# Side-chain replacements in a minibinder against a bacterial enamine/imine deaminase

## The target and its site

The target was a bacterial enamine/imine deaminase, and the binder was a 67-residue miniprotein. All structures and binding outcomes were computed, not measured, and the predictions may be mistaken.

Target sequence: MKNVKKINPESLKVPTRAYSQGVVISLGDAELMYVTGQLSQDVDGNVVAPNDTEAQTKVVFSRIEEVLKEGGMTMDNVVKIQIFIKNITESKLVSALRDEVFKNVKPVSTLVEVSGFIKEDCTIEIEATAYKAH

Starting binder sequence: SNALDRFEVETPSGKVFVLELYPDTSNPKKPYVVFAGLKEKASPLPGLQVYQAKSKEDAIRKLKEKN

In silico complex, binder last:
Amino acid sequence: MKNVKKINPESLKVPTRAYSQGVVISLGDAELMYVTGQLSQDVDGNVVAPNDTEAQTKVVFSRIEEVLKEGGMTMDNVVKIQIFIKNITESKLVSALRDEVFKNVKPVSTLVEVSGFIKEDCTIEIEATAYKAH
Amino acid sequence: SNALDRFEVETPSGKVFVLELYPDTSNPKKPYVVFAGLKEKASPLPGLQVYQAKSKEDAIRKLKEKN
């Protein structure tokens, strides 16, 4: 597909299923980037900090940052995030971490509870959309 | 936090990091996942380093080699 670039950093596990870690769409004077939902995983796909939502949130944001960097973006380019959590009672903890990361960016944000993730010991998943004008 | 250890490391460049070690239950040869964030920052991002290590000493050595 013309003007669509697939982004799969070697620093993360390269997907073997039918998806990409990120996609950059060129729109003439601007670029739009989608980052697939990230879980707390290491480069081998193993869960990092099982059932520890504070630690997992930090891992997830670090992984989003790696995908953005490979696509020529930074966290300052994030315009939207969707946050999926296992336990809604942790929403204030997660929101506080989001606020620290994005206080000067202020992306649109959704935070919802879900029944689970593809990995049992994961408690949070975050996807992001980024935008960069030339 | 379920960190196994938390401590500070000053690197050759003079930066001070706070390191946290977590168990990696599926990697017996590198049983730790390391979070390394600059102590002086109010937020862990941007720049949080996440890597694997075989020991506390290995975690410190890897940090100092890169920073």
């Amino acid at each position: 597909m013309k003007n669509v670039k697939k982004i799969n950093p070697e620093s993360l596990k390269v997907p073997t299923r039918a998806y990409s870690q990120g996609v950059v769409i060129s729109l003439g004077d601007a670029e739009l980037m989608y980052v697939t939902g990230q879980l707390s995983q290491d480069v081998d796909g193993n869960v990092v900090a099982p059932n520890d939502t504070e630690a997992q949130t930090k891992v997830v944001f670090s992984r989003i940052e790696e995908v953005l960097k490979e696509g020529g973006m930074t966290m300052d380019n994030v315009v939207k995030i969707q946050i999926f959590i296992k336990n809604i009672t942790e929403s204030k903890l997660v929101s506080a971490l989001r606020d620290e990361v994005f206080k000067n960016v202020k992306p649109v944000s959704t935070l919802v509870e879900v029944s689970g993730f593809i990995k049992e010991d994961c408690t949070i998943e975050i996807e992001a959309t980024a935008y960069k004008a030339h | 936090s379920n960190a196994l250890d938390r401590f500070e490391v000053e690197t050759p460049s003079g930066k001070v990091f706070v390191l946290e070690l977590y168990p990696d239950t599926s990697n017996p040869k590198k049983p730790y996942v390391v979070f390394a964030g600059l102590k002086e920052k109010a937020s862990p991002l941007p720049g949080l380093q996440v890597y694997q290590a075989k020991s506390k000493e290995d975690a410190i050595r890897k940090l100092k080699e890169k920073n």

The site combined a helical face with adjoining loops. The target's helices contributed E54, A55, K58, V59, S62, E65, M75, L97, E100, V101 and K103, and its loops contributed D42, V47, V48, A49, P50 and D52.

In the starting model, the binder's strands placed Y22 against target A55, V33 against target V48, and F35 against target A55 and V59. A binder loop running from S43 to L48 lay along target K58, S62, E65, E100 and V101. Binder Q52 hydrogen-bonded to target D42, which also had the like-charged binder D24 nearby.

Each design was built from the best one so far, called the template, and compared with it. Below, target residues are labelled as such, and all others belong to the binder.

## The binder loop and the edge near target D42

The first design combined A42->F, L45->M and P46->D, and it came out behind in the prediction. In the template, A42 had no stable contact, L45 rested against target V101, and P46 grazed target E65. The altered binder could not be placed reliably on the target. An aspartate near E65 may have introduced repulsion, but the effects of these loop replacements could not be separated.

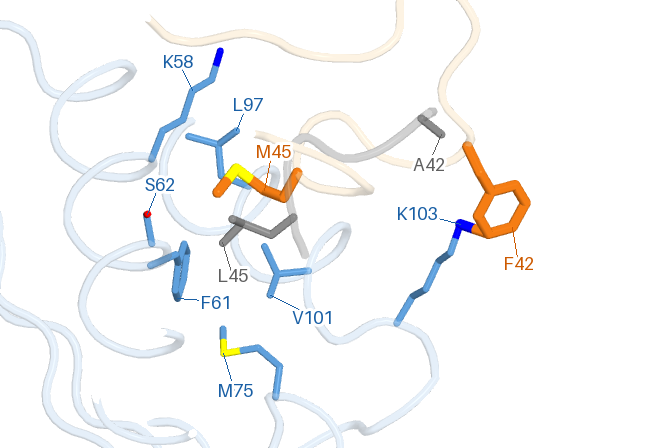
L45->M and A42->F near target K58, F61, V101 and K103, with old side chains in gray, new ones in orange and target residues in blue. These views use one predicted model apiece and draw its polar contacts as dashes; the text follows the consensus of the predictions, so the two can differ.

L48->M left the ranking about where it was. Methionine kept leucine's contact with target K58 but lost the backbone hydrogen bond to target S62, and S43 moved off target E100. Meanwhile, Y22 gained hydrogen bonds to target E54 and K58, and D24 gained one to the backbone of target A49. These changes may have offset each other, and the template was retained.

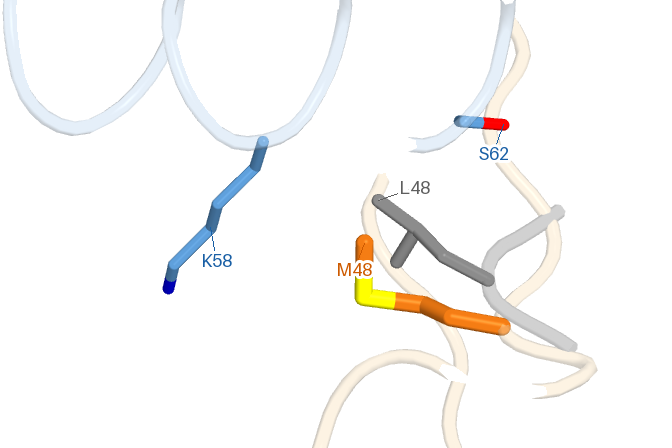
L48->M beside target K58 and S62.

With D24->R, the design ranked level with the template. The original loop aspartate sat close to the negative charge of target D42, whereas arginine lay against that residue and formed a salt bridge. The attraction brought no evident benefit, perhaps because water screens charges at the edge of an interface, and D24 stayed.

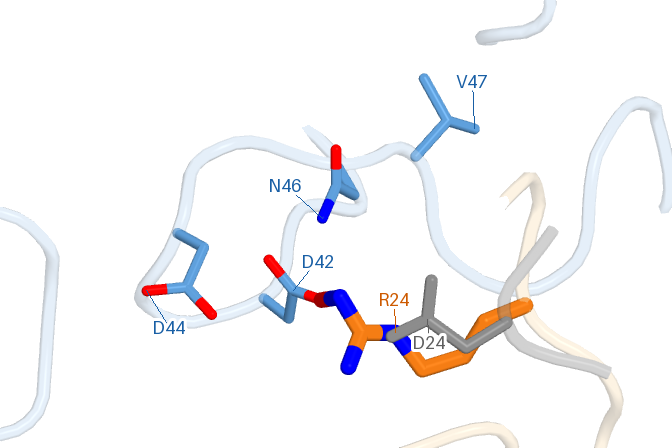
D24->R with target D42, D44, N46 and V47.

L45->I made no appreciable difference to the prediction. Leucine had touched target V101, and isoleucine also reached target K58 and F61. The position apparently accepted either branched hydrophobic side chain, but the wider contact was no advantage, and the replacement was not carried forward.

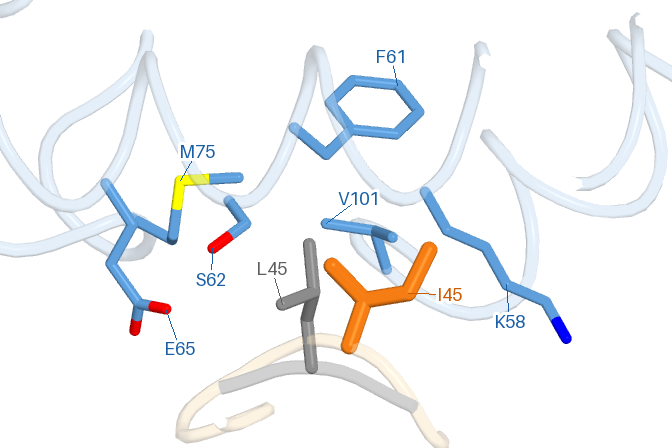
L45->I among target K58, F61, M75 and V101.

The A42->D design also ranked about the same as the template. Where alanine had no lasting partner, the binder's new aspartate formed a salt bridge with target K103. Pairing with a flexible lysine may barely repay the cost of shedding water, and alanine was kept.

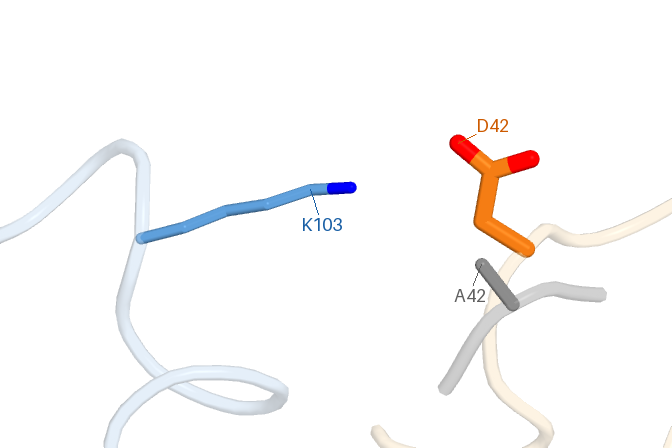
A42->D beside target K103.

V50->A ranked worse. This strand valine made only marginal contact with target S62, yet the alanine variant had no dependable binding position. Valine favors β-strands more than alanine does, so it may have mattered by supporting the binder's own structure just after the loop.

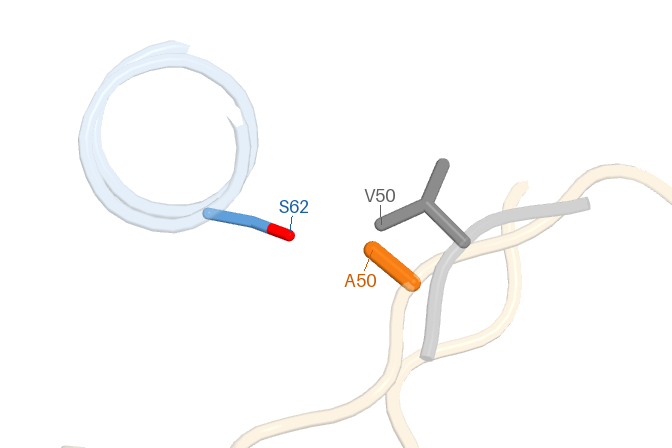
V50->A near target S62.

The prediction put L48->F behind the template. Leucine had lain against target K58, with its backbone hydrogen-bonded to target S62, while phenylalanine yielded no trustworthy model of the complex. Since flexible methionine had been tolerated, the rigid ring was probably a poor fit for this space.

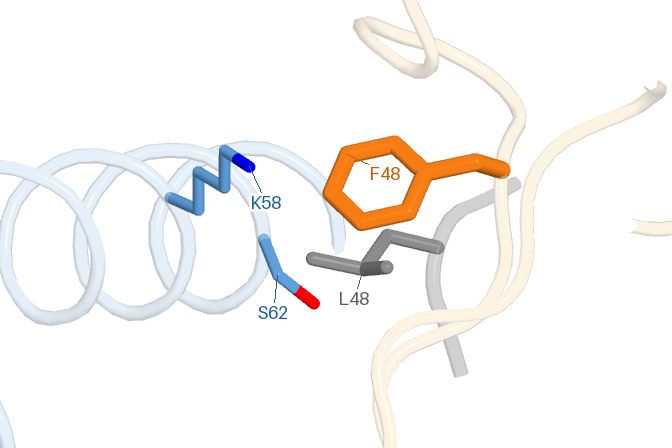
L48->F beside target K58 and S62.

Together, S43->I, G47->N and Q52->R left the ranking essentially unchanged. In the loop, I43 touched target E100 as serine had, and N47 preserved the backbone hydrogen bond to target E65. On the following strand, R52 turned glutamine's hydrogen bond with target D42 into a salt bridge and also bonded to the backbone of target V47. Again an added charge pair came with no net gain, and none of the replacements was adopted.

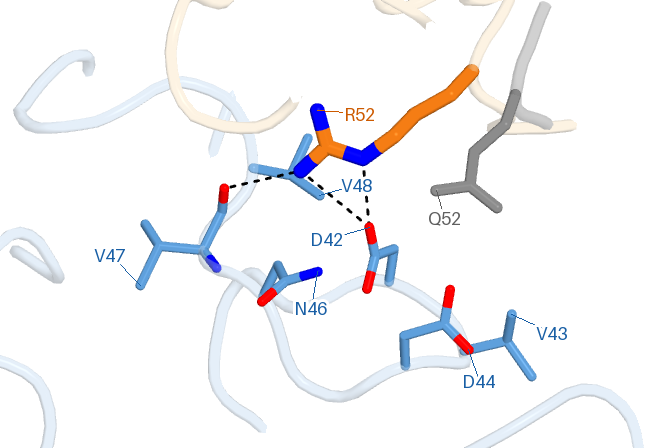
Q52->R with target D42, V47 and V48.

A design carrying D24->L, A42->S and S43->V ranked worse. In the template, D24 lay near target D42, A42 had no regular partner, and S43 touched target E100. The variant's placement was too uncertain to assign new contacts or single out a cause. Removing the like charge at position 24 was evidently not enough to help this combination.

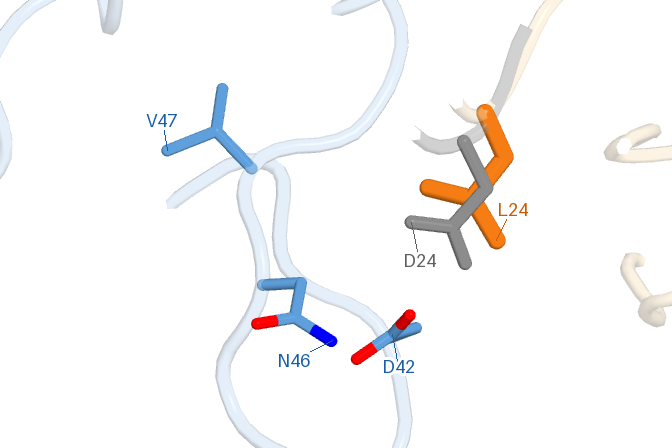
D24->L near target D42, N46 and V47.

P46->I came out far ahead in the prediction and became the template. Proline had only brushed target E65, whereas isoleucine settled against target V101. N2 gained a backbone hydrogen bond to target E54, and Y22 both leaned on and hydrogen-bonded to that glutamate. In exchange, S43 left target E100, and L48 lost its contacts with target K58 and its bond to target S62. The gain plausibly came from covering a nonpolar patch, although removing proline's backbone constraint may also have let the binder reseat.

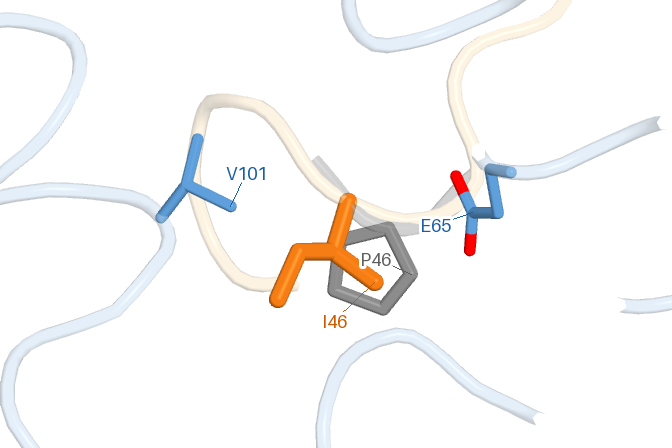
P46->I with target E65 and V101.

On this new template, L48->A ranked worse. Both leucine and alanine only skimmed target S62 and E65. Elsewhere, P44 lost contact with target E100 while S43 regained it, and Y22 met target K58. The direct contacts did not explain the decline, but leucine's bulk may have helped to shape the loop. Across the variants at position 48, a medium-sized aliphatic side chain appeared to fit best.

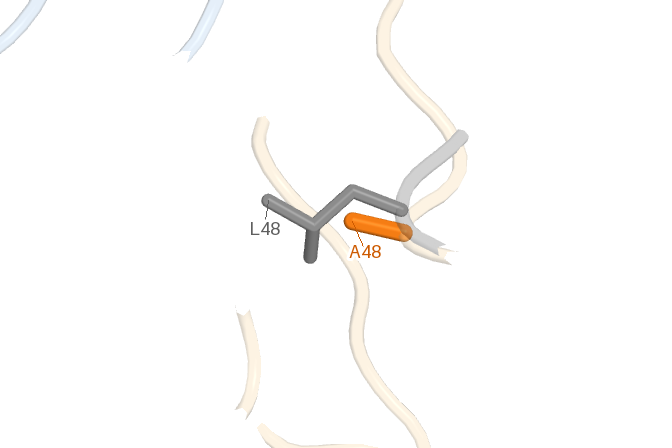
L48->A, with no target residue close enough to be drawn.

## The sheet and the binder's periphery

The pair E20->I and S26->T fell far behind in the prediction. On the second strand, E20 had formed a salt bridge with target K58, and isoleucine found no stable partner. In the next loop, threonine kept serine's contact with target P50 but lost its hydrogen bond to the backbone of target V47. N2 and Y22 also let go of target E54, although L48 recovered its bond to target S62. The loss of these polar links was a likely cause, but neither replacement was tested alone.

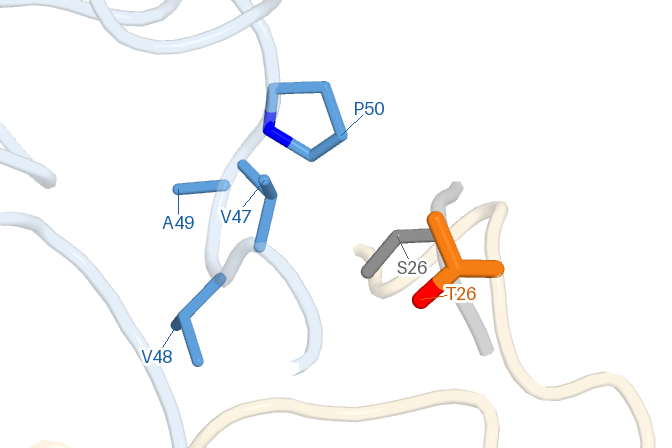
S26->T beside target V47, V48, A49 and P50.

T11->V, K29->D and E57->D together ranked better, and all were carried into the template. The positions lay in the first strand, a loop and the binder's helix, respectively, and none had a consistent target contact before or after. The interface therefore offered no explanation. An effect on the binder's fold, such as valine's preference for a strand, was possible but unproven.

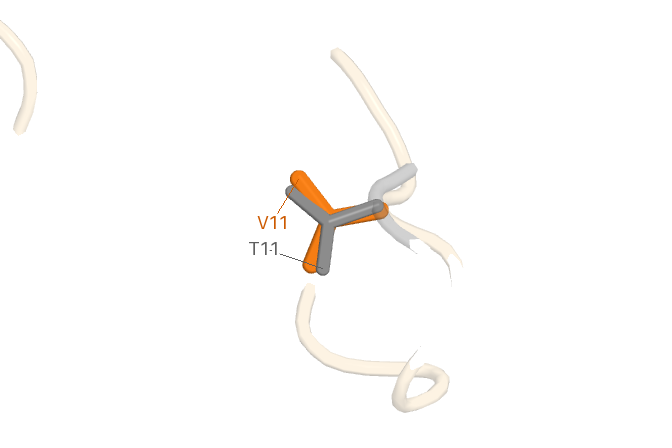
T11->V, with no target residue near enough to be shown.

The combination of D5->E, G37->H and K64->R came out behind in the prediction. These residues, in the first strand, third strand and helix, stayed clear of the target in both forms. I46 gained contact with target M75, and L48 restored its backbone hydrogen bond to target S62. Those additions did not account for the poorer ranking, and the template stood.

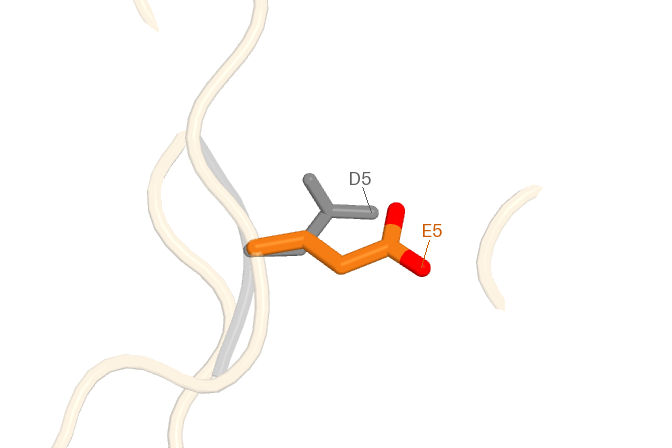
D5->E, with no target residue within drawing range.

A3->L with G37->H came out ahead in the prediction and became the template. Neither position 3, near the amino terminus, nor position 37 engaged the target steadily before or after. I46 again reached target M75 and L48 again bonded to target S62, while N2 lost its backbone bond to target E54. The same contacts appeared in both designs containing H37, which suggested an indirect effect on the loop. Their opposite outcomes, however, meant that histidine could not be credited with the improvement.

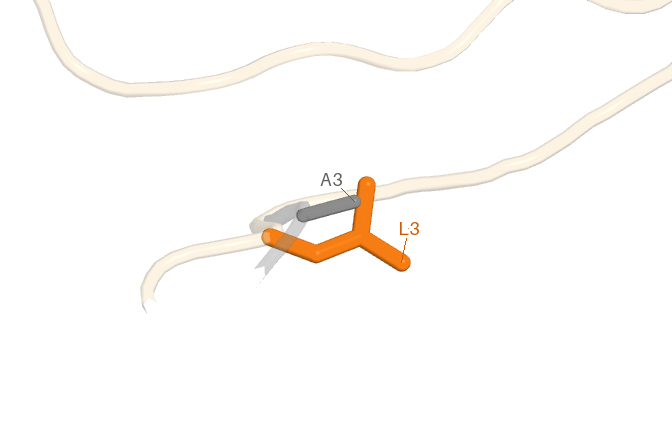
A3->L, with no target residue close enough to appear.

Introducing F35->M and Q52->L gave a design that ranked worse. F35, on the third strand, had covered target A55, K58 and V59, and methionine retained A55 and K58 but not V59. Position 52 stayed at the fringe of target D42 and V48 with either side chain. V50 took up contact with target V59, but Y22 no longer rested on target E54, nor D24 on target V48. Losing the flat ring may have loosened the sheet's fit, though a contribution from L52 could not be excluded.

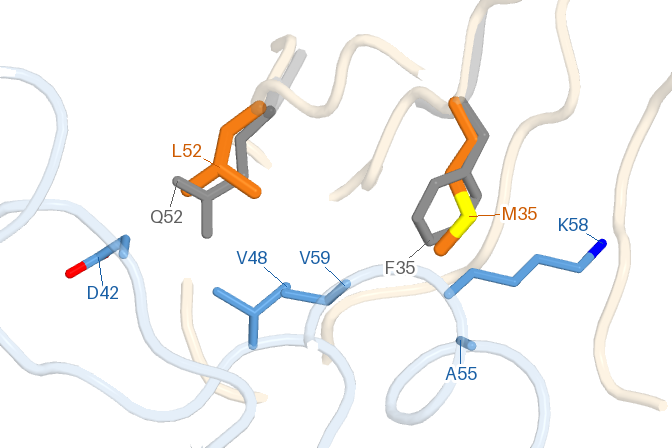
F35->M and Q52->L with target D42, V48, A55, K58 and V59.

F35->W ranked far worse. Phenylalanine's contacts with target A55, K58 and V59 gave way to a complex that could not be modelled with confidence. The larger indole probably did not fit between the sheet and the target helix, so aromatic character alone seemed insufficient.

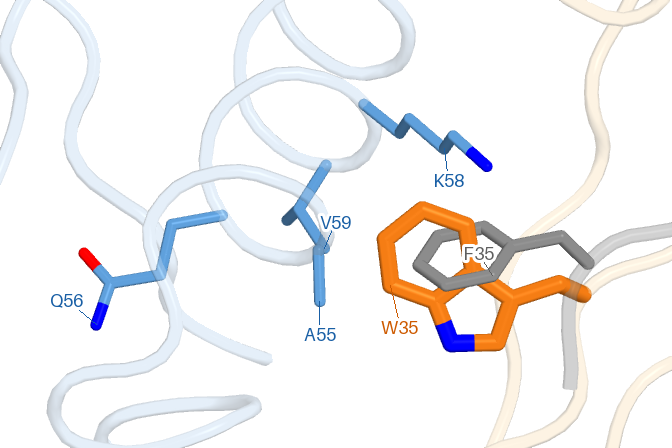
F35->W against target A55, Q56, K58 and V59.

## The final interface

The best design overall carried A3->L, T11->V, K29->D, G37->H, P46->I and E57->D. It ranked far better than the starting binder, and its interface was predicted with confidence. Among the replaced residues, only I46 made steady contact with the target.

Final binder sequence: SNLLDRFEVEVPSGKVFVLELYPDTSNPDKPYVVFAHLKEKASPLIGLQVYQAKSKDDAIRKLKEKN

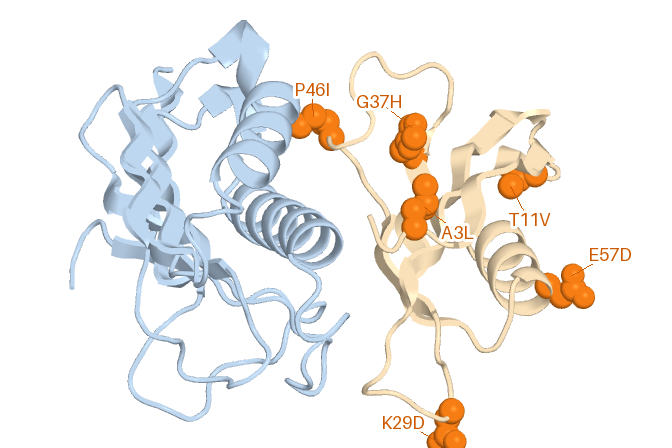
The whole final complex, with the target in pale blue, the binder in pale orange and the side chains that differ from the start as orange spheres.

## What the target wants from a binder

The predictions favored a loop presenting aliphatic side chains to the target's helices. Isoleucine at position 46, against target M75 and V101, was the clearest gain. L45 covered target K58, L97, E100 and V101, with P44 also against E100. Leucine suited position 48 beside target K58, and the backbones of G47 and L48 bonded to target E65 and S62.

On the sheet, the models favored phenylalanine at position 35 over target A55, K58 and V59, with V33 against target V48 and valine retained at position 50. Polar groups surrounded this patch. E20 paired with target K58, Y22 bonded to target E54 and K58, and D24 and S26 bonded to the backbone of target A49 and V47. At the amino terminus, S1 and N2 reached target E54 and D52.

The predictions argued against tryptophan at position 35, phenylalanine or alanine at 48, and alanine at 50. They also disfavored changing E20 and S26 together to isoleucine and threonine. Extra salt bridges to target D42 or K103 were tolerated but brought no predicted benefit. Overall, the models favored closely sized hydrophobic side chains, with the surrounding polar links preserved.